# A nanobody against a transglycosylase SLT domain protein

Our target was a transglycosylase SLT domain-containing protein from unclassified Betaproteobacteria, possibly just one domain of it.

Target sequence: MGGFVAAAFRAGTAHRVDPLLILAVVAVESRFNPVAESSLGARGLMQVLPRFHQDKLAEHGGDAALLDPVLNIDIGTRILREYLRRTGATESGLQMYGGAFDEPSAQYAGKVLSERARLEQLLARVRRSDA

Starting nanobody: QVQLVESGGGLVQPGGSLRLSCAASGFTLRDYGNYWVRQAPGKGPEWLSHMSAYSGSTKYTDSVKGRFTISRDNAKNTLYLQMNSLKPDDTAVYYCVAGEDGSNKGGYWGQGTQVTVSS

Modelled complex:
């Protein structure tokens, strides 16, 4: 858990994405399982489909990078950043990342933003107890 | 490198028809779920239609059912959306999407093609 948190903050800084949003996507996509794999080959913490992101994977030696938690979070965050920039809105960018035909409008974004709110509350409690 | 390139958009009068094309390269469309999604100004993405990876079965949202038809030419690796009986409310950027079939896992989005329905 701590290593994934550090990776999310590093990727958030590098790619200008809210690190709590990154962690919320990880929670929704894989429940923090770094070796999660879907039937069509989506892999790792942010469930990246390697076929579609070879431009990013070539920088890291190929598809195996997606099972490394740090690299998966970095690559997934770059993908999320692309969609946030294209849409200009957090809900719409999240729907581009993980929306689905069979889900109610904005259901994916709602799940991620609820998780982000939970993580924000946990972080606030930790900061108060460290003070 | 993978690409999805949409074309066939444009200006059309209410009641008219358009056929959108989405040429895919670098991967095989039928191996993935294929979708048409639109985004109107100030709105979130609306998933309009789905073609299943395994069976090729099709689904439509109620707002377009009976008016729009998704199809795929596997030999040309191209997805289509035939749009009939167009309404001003159909004005949007239309995207071709390929990704996980039946799930919300990270798909690949084309650049989009503008459809404007106006008298």
């Amino acid at each position: 858990m701590g290593g994934f948190v550090a990776a999310a903050f590093r990727a958030g800084t590098a790619h200008r994405v809210d690190p709590l949003l990154i962690l919320a996507v990880v929670a929704v996509e894989s429940r923090f399982n770094p070796v999660a794999e879907s039937s069509l080959g989506a892999r790792g913490l942010m469930q990246v489909l390697p076929r579609f992101h070879q431009d990013k994977l070539a920088e890291h030696g190929g598809d195996a990078a997606l099972l490394d938690p740090v690299l998966n979070i970095d690559i997934g965050t770059r993908i999320l950043r692309e969609y946030l920039r294209r849409t200009g809105a957090t809900e719409s960018g999240l729907q581009m990342y993980g929306g689905a035909f069979d889900e109610p409008s904005a259901q994916y974004a709602g799940k991620v933003l609820s998780e982000r709110a939970r993580l924000e509350q946990l972080l606030a409690r930790v900061r108060r107890s460290d003070a | 490198q993978v690409q999805l390139v949409e074309s066939g958009g444009g200006l059309v009068q209410p009641g008219g028809s358009l056929r959108l094309s989405c040429a895919a390269s670098g991967f095989t469309l039928r191996d993935y779920g294929n979708y048409w999604v639109r985004q109107a100004p100030g709105k979130g993405p609306e998933w309009l239609s789905h073609m299943s990876a395994y069976s090729g079965s099709t689904k439509y949202t109620d707002s377009v059912k009976g008016r729009f038809t998704i199809s795929r030419d596997n030999a040309k690796n191209t997805l289509y959306l035939q749009m009939n009986s167009l309404k001003p409310d159909d004005t949007a950027v239309y995207y071709c999407v390929a990704g996980e079939d039946g799930s919300n896992k990270g798909g690949y989005w084309g650049q989009g093609t503008q459809v404007t329905v106006s008298s």

Numbering runs sequentially along each chain, without an antibody scheme. The target's site included helical residues such as R51, F52, Y83 and M96, flanked by loops around L40 and F101. All structures and outcomes here were computed, and none was confirmed by experiment.

Each variant was built on the best design so far, which we will call the reference, and compared with it.

## G33R

We began in CDR1, where G33 only grazed the target's L40. Arginine here was predicted to be strongly deleterious, and the model could not place the binder confidently. The long, charged side chain may simply have had no room.

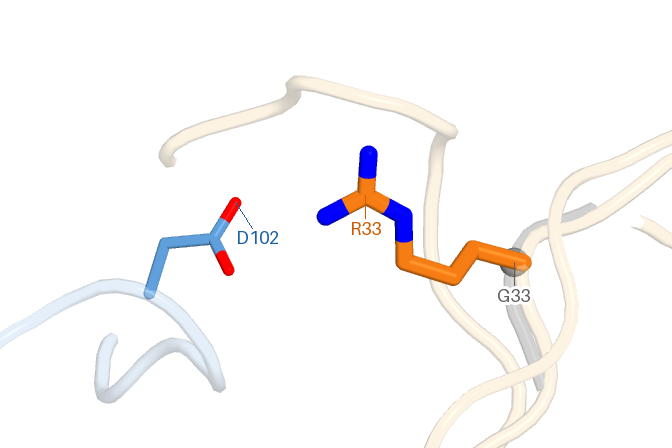
G33R laid onto the earlier pose near target D102, with the old side chain gray, the new one orange and the target blue. Here and below, any dashes link polar atoms that lie close in one sampled model; the text follows the consensus of the predictions, so the two can differ.

## F27V

Also in CDR1, F27 lay against the target's R51 and F52. With valine, the variant came out far behind in the prediction. No reliable pose emerged, but a short, branched side chain probably could not replace a ring spanning an arginine and another aromatic.

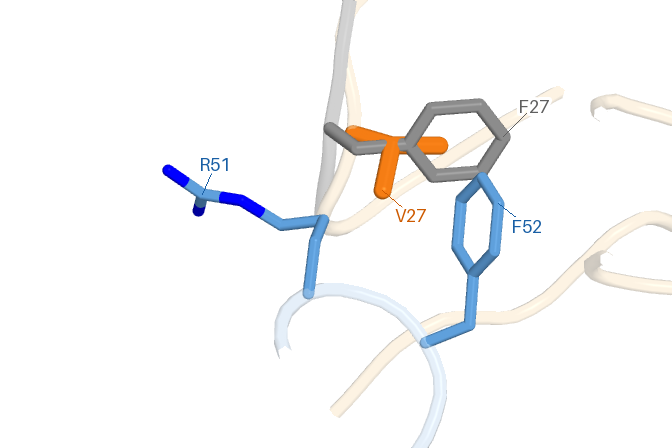
F27V laid onto the earlier pose, beside target R51 and F52.

## G106T + Y108L

In CDR3, G106 brushed the target's Q47, L49, F52 and Y97, while Y108 rested on F52. This pair was predicted to improve binding and became the reference.

T106 hydrogen-bonded to the backbones of target Q47 and L49 and packed against V48 and Y97, while its own backbone bonded to H53 and Y97. L108 kept the F52 contact, though binder F27 lost R51. Threonine offers both a hydroxyl and a methyl, which plausibly suited this partly polar, partly greasy spot, but the credit belonged to the pair.

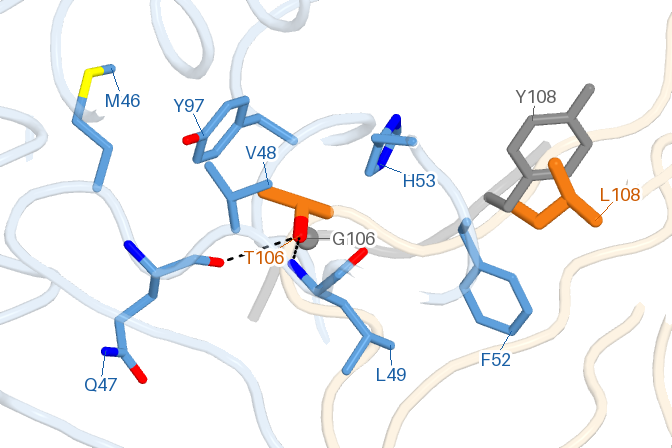
G106T + Y108L, with target residues including Q47, L49, F52 and Y97.

## Y32N

Back in CDR1, Y32 leaned on the target's L40 and F52. Asparagine was predicted to be neutral, so the reference stayed. N32 traded the ring's packing for a hydrogen bond to target R51, while binder G26 lost its own bond to that arginine. Gains and losses, here and elsewhere, may have cancelled.

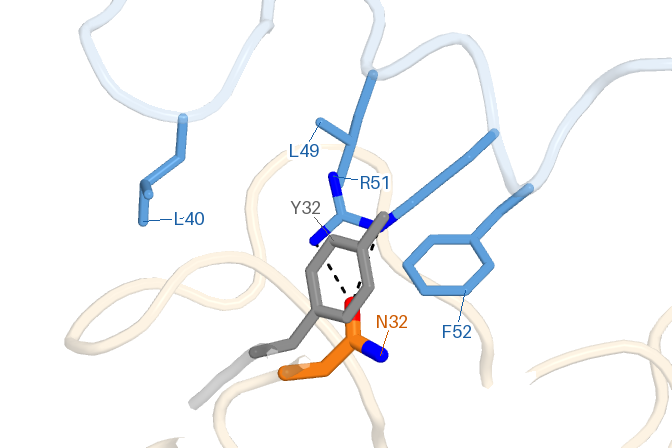
Y32N among target L40, L49, R51 and F52.

## G99A

The binder's G99, in CDR3, lightly touched the target's L40 and F52. Alanine was inferior by the score. It only skimmed F52, and binder W109 lost its hydrogen bond to the backbone of target M96. Even a methyl group may have disturbed a loop that relied on glycine's small size or flexibility.

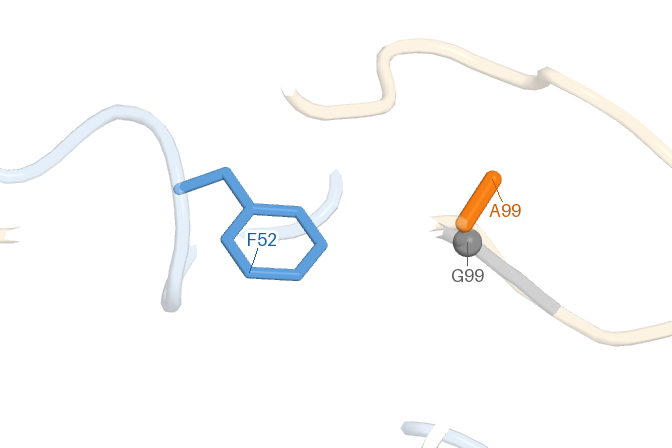
G99A beside target F52.

## F27V + G99L

Here binder F27, then resting on target F52, became valine, and G99, at the edge of target L40 and F52, became leucine. The combination was predicted to impair binding severely, and its placement was uncertain. F27V had done as much alone, so we learned little about the leucine.

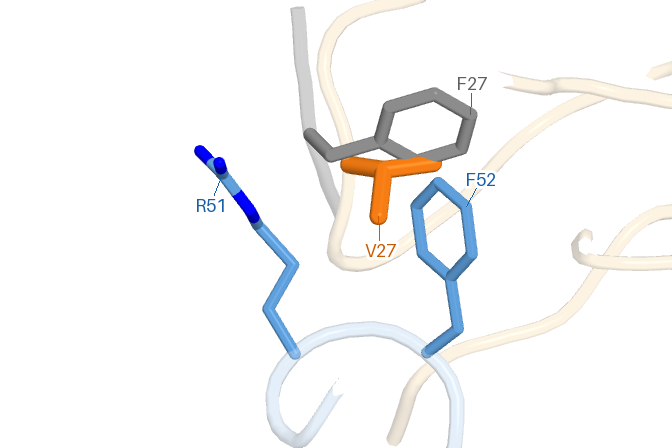
The F27V mutation of this pair, beside target R51 and F52.

## S103P

S103 in CDR3 made only glancing contact with the target's G98, G99 and A100. Proline came out ahead in the prediction and was carried forward.

Its own contacts were just as faint. Elsewhere, binder E100 gained hydrogen bonds to target S39 and the L40 backbone, and Y32 reached L49, although W47 and T106 lost some contact. Proline restricts the backbone, so it may have helped by holding CDR3 in a suitable shape.

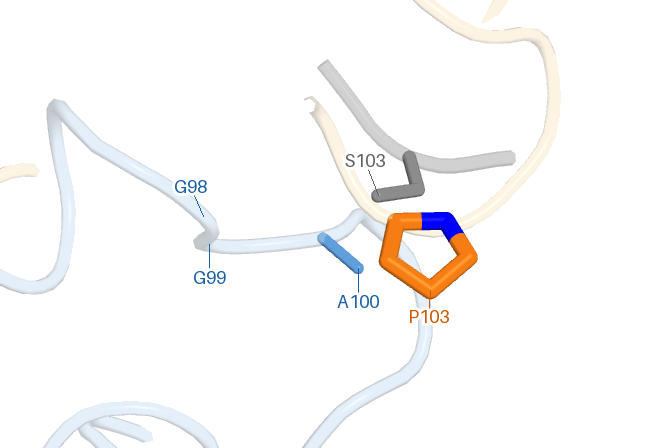
S103P next to target G98, G99 and A100.

## E100D + G102N

In CDR3, E100 hydrogen-bonded to target S38, S39 and the backbone of L40, against which it also packed. G102 hardly reached target A100. The double mutation was predicted to be beneficial and became the reference.

The shorter D100 kept only the S38 bond, but neighbouring D101 now met target L40. N102 packed against target F101 and hydrogen-bonded to its backbone. That new hold may have outweighed the losses, which included binder K59's salt bridge to target D102, though neither mutation was tested alone.

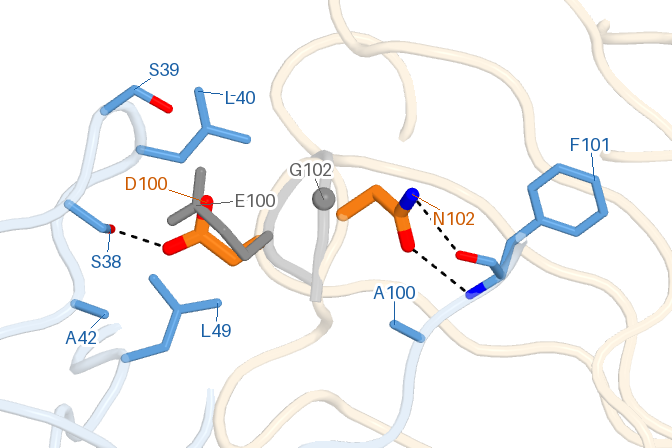
E100D + G102N, with target residues including S38, S39, L40 and F101.

## Y54M + G99Q

Y54 in CDR2 grazed target L40, and binder G99 grazed L40, L49 and F52. This variant was far inferior by the score. M54 found no lasting contact, Q99 stayed at the fringe, and binder N102 let go of target F101. A side chain at 99 may again have distorted CDR3, although losing the tyrosine could also have mattered.

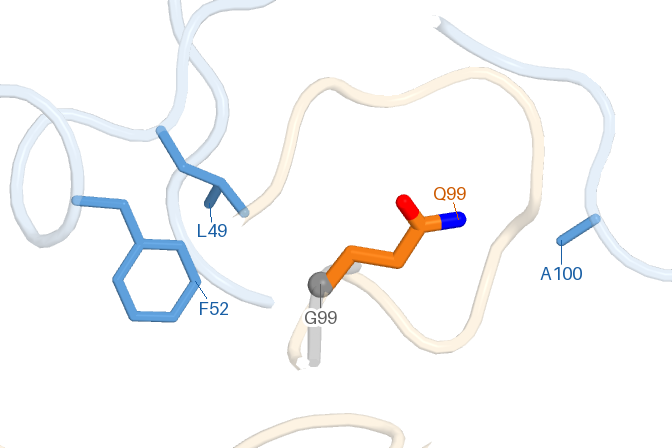
G99Q near target L49, F52 and A100.

## G107A

G107 in CDR3 used its backbone to hydrogen-bond to target Y83. Alanine was predicted to impair binding greatly. That bond survived, but further along the loop N102 lost target F101 and N104 lost its bond to the M96 backbone. The added methyl probably shifted the loop, with the cost paid at a distance.

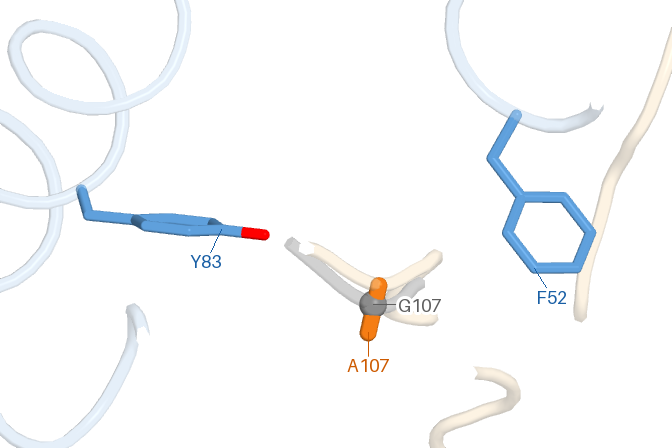
G107A between target F52 and Y83.

## N104K + L108Y

N104 in CDR3 hydrogen-bonded to the backbones of target M96 and G99, and L108 sat against F52. Together, the mutations fell well behind in the prediction.

K104 engaged target F101 and formed a salt bridge with D102, while Y108 stayed on F52. However, the asparagine's bonds were gone, as was binder N102's bond to F101. A new charge pair perhaps could not replace that close backbone fit, though the tyrosine's share remained unknown.

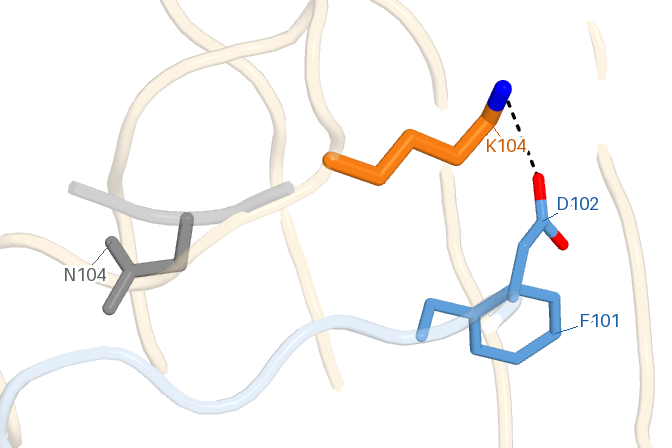
N104K near target F101 and D102, with the old binder laid onto the new pose.

## F27L

Binder F27 was once more in contact with both target R51 and F52. Leucine was predicted to be highly deleterious. It kept F52 but lost R51, and binder V2 and Y32 lost their packing on F52 and L49, respectively. Taken with valine, this suggested that the position needed the broad, flat ring as well as hydrophobicity.

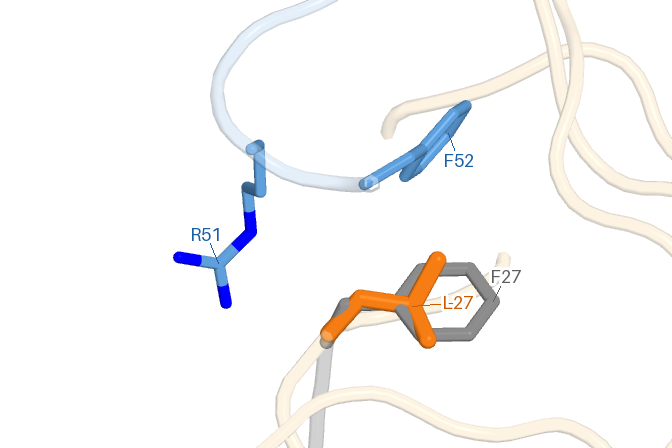
F27L beside target R51 and F52.

## Y32I + Y35F

In CDR1, Y32 covered target L49, R51 and F52, and Y35 met F101. The variant was much inferior by the score. Both replacements kept those partners, so their own contacts did not explain the drop. Removing the hydroxyls or adding a branched side chain may have had indirect effects, since binder G26 lost its bond to R51 and N102 its packing on F101.

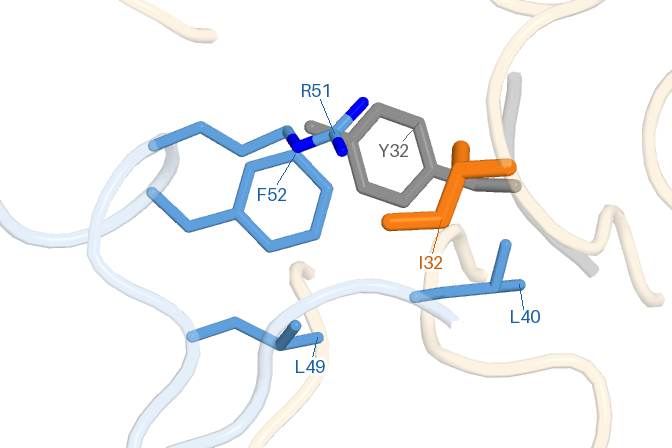
Y32I among target L40, L49, R51 and F52.

## Y35S + K105M

Binder Y35 lay against target F101, while K105 in CDR3 formed a salt bridge with target E29 and ran along S38, A42 and Q47. This pair came out behind in the prediction. S35 had no consistent partner, M105 retained only Q47, and binder N102 lost F101. Either the missing ring or the missing charge could have been responsible.

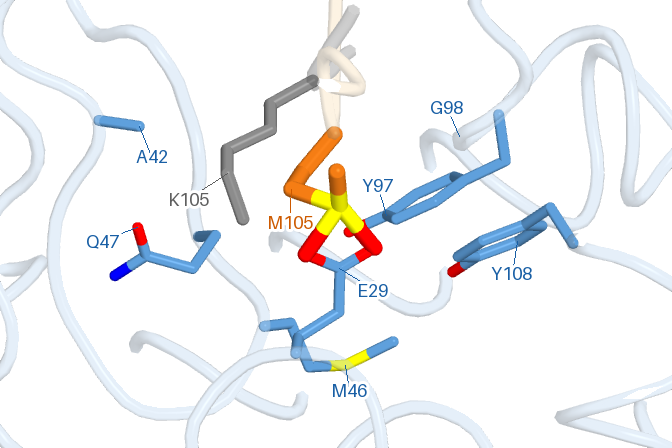
K105M, with target residues including E29, A42 and Q47.

## G99F + D100T

Binder G99 sat just within reach of target L40, L49 and F52, and D100 hydrogen-bonded to S38. The mutations were predicted to be severely deleterious, leaving no trustworthy pose. Crowding by phenylalanine would fit the other substitutions at 99, but removing the aspartate may have contributed.

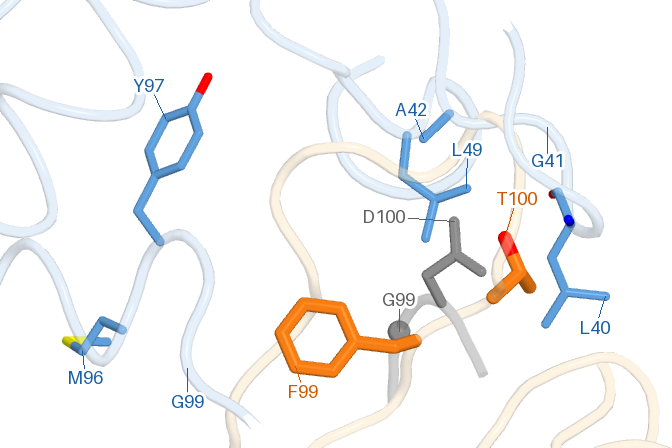
G99F + D100T laid onto the earlier pose, with target residues including L40, L49 and Y97.

## T106G + L108Y

These mutations restored two starting residues. T106 bonded to the backbone of target L49 and nestled against H53, I79 and Y97, while L108 touched F52. The reversal was inferior by the score.

G106 kept the backbone-mediated bonds to H53 and Y97 but lost the packing and the L49 bond, and Y108 still met F52. That pointed toward the threonine side chain, without isolating it.

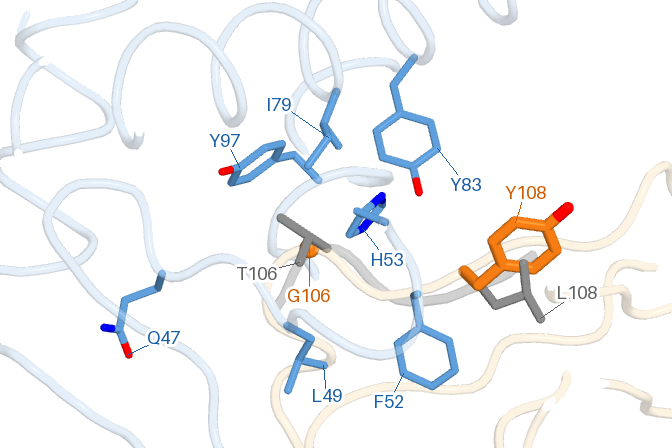
T106G + L108Y, with target residues including L49, F52, H53, I79 and Y97.

## D100E + T106G

This time binder D100, bonded to target S38, reverted along with T106, which engaged L49, H53, I79 and Y97. The variant was predicted to impair binding sharply. E100 regained target S39 and L40, while G106 again kept only its backbone bonds. The richer contacts at 100 apparently did not make up for the missing threonine, and the longer glutamate may itself have suited this loop less well.

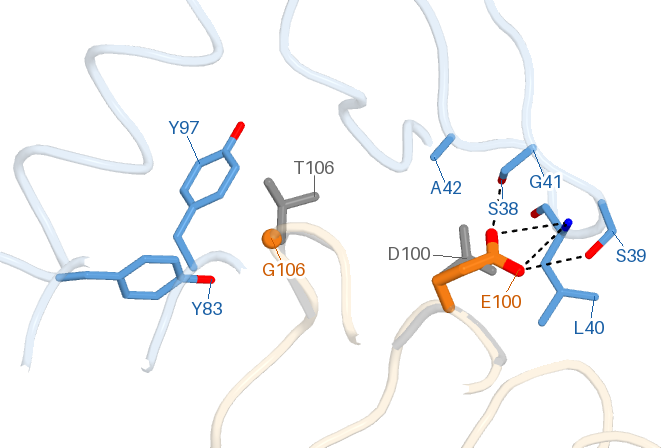
D100E + T106G, with target residues including S38, S39, L40 and Y97.

## What this target wants from a binder

The best design carried E100D + G102N + S103P + G106T + Y108L, all in CDR3. It came out far ahead of the start in the prediction, with a confidently modelled interface.

Final nanobody: QVQLVESGGGLVQPGGSLRLSCAASGFTLRDYGNYWVRQAPGKGPEWLSHMSAYSGSTKYTDSVKGRFTISRDNAKNTLYLQMNSLKPDDTAVYYCVAGDDNPNKTGLWGQGTQVTVSS

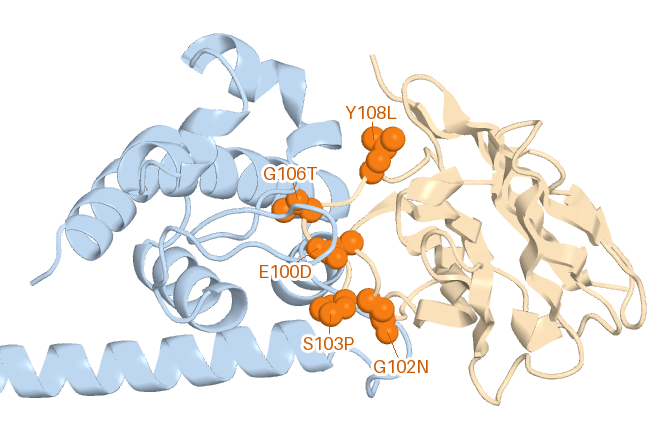
The whole final complex, with the target pale blue, the binder pale orange and side chains differing from the start as orange spheres.

The predictions favored a CDR3 fitted closely to the target's backbone. That meant a small side chain with a hydroxyl and a methyl at binder T106, against target L49, H53, I79 and Y97, and short amides at binder N102 and N104, toward target F101 and M96. A short acid at D100 reached target S38, a positive charge at K105 met E29, and a hydrophobic L108 covered F52. All these preferences came from paired mutations.

Single mutations gave firmer predictions: an aromatic ring at binder 27 against target R51 and F52, proline at 103, and glycine at 99 and 107. Position 32 tolerated asparagine when tested, while both variants that replaced Y35 fell behind.

The predictions argued against valine or leucine at 27, arginine at 33, adding side chains at 99 or 107, and giving up backbone hydrogen bonds for a new salt bridge. Above all, they favored judging a mutation by the whole interface, because a residue could keep its own contacts while the rest of the loop lost its hold.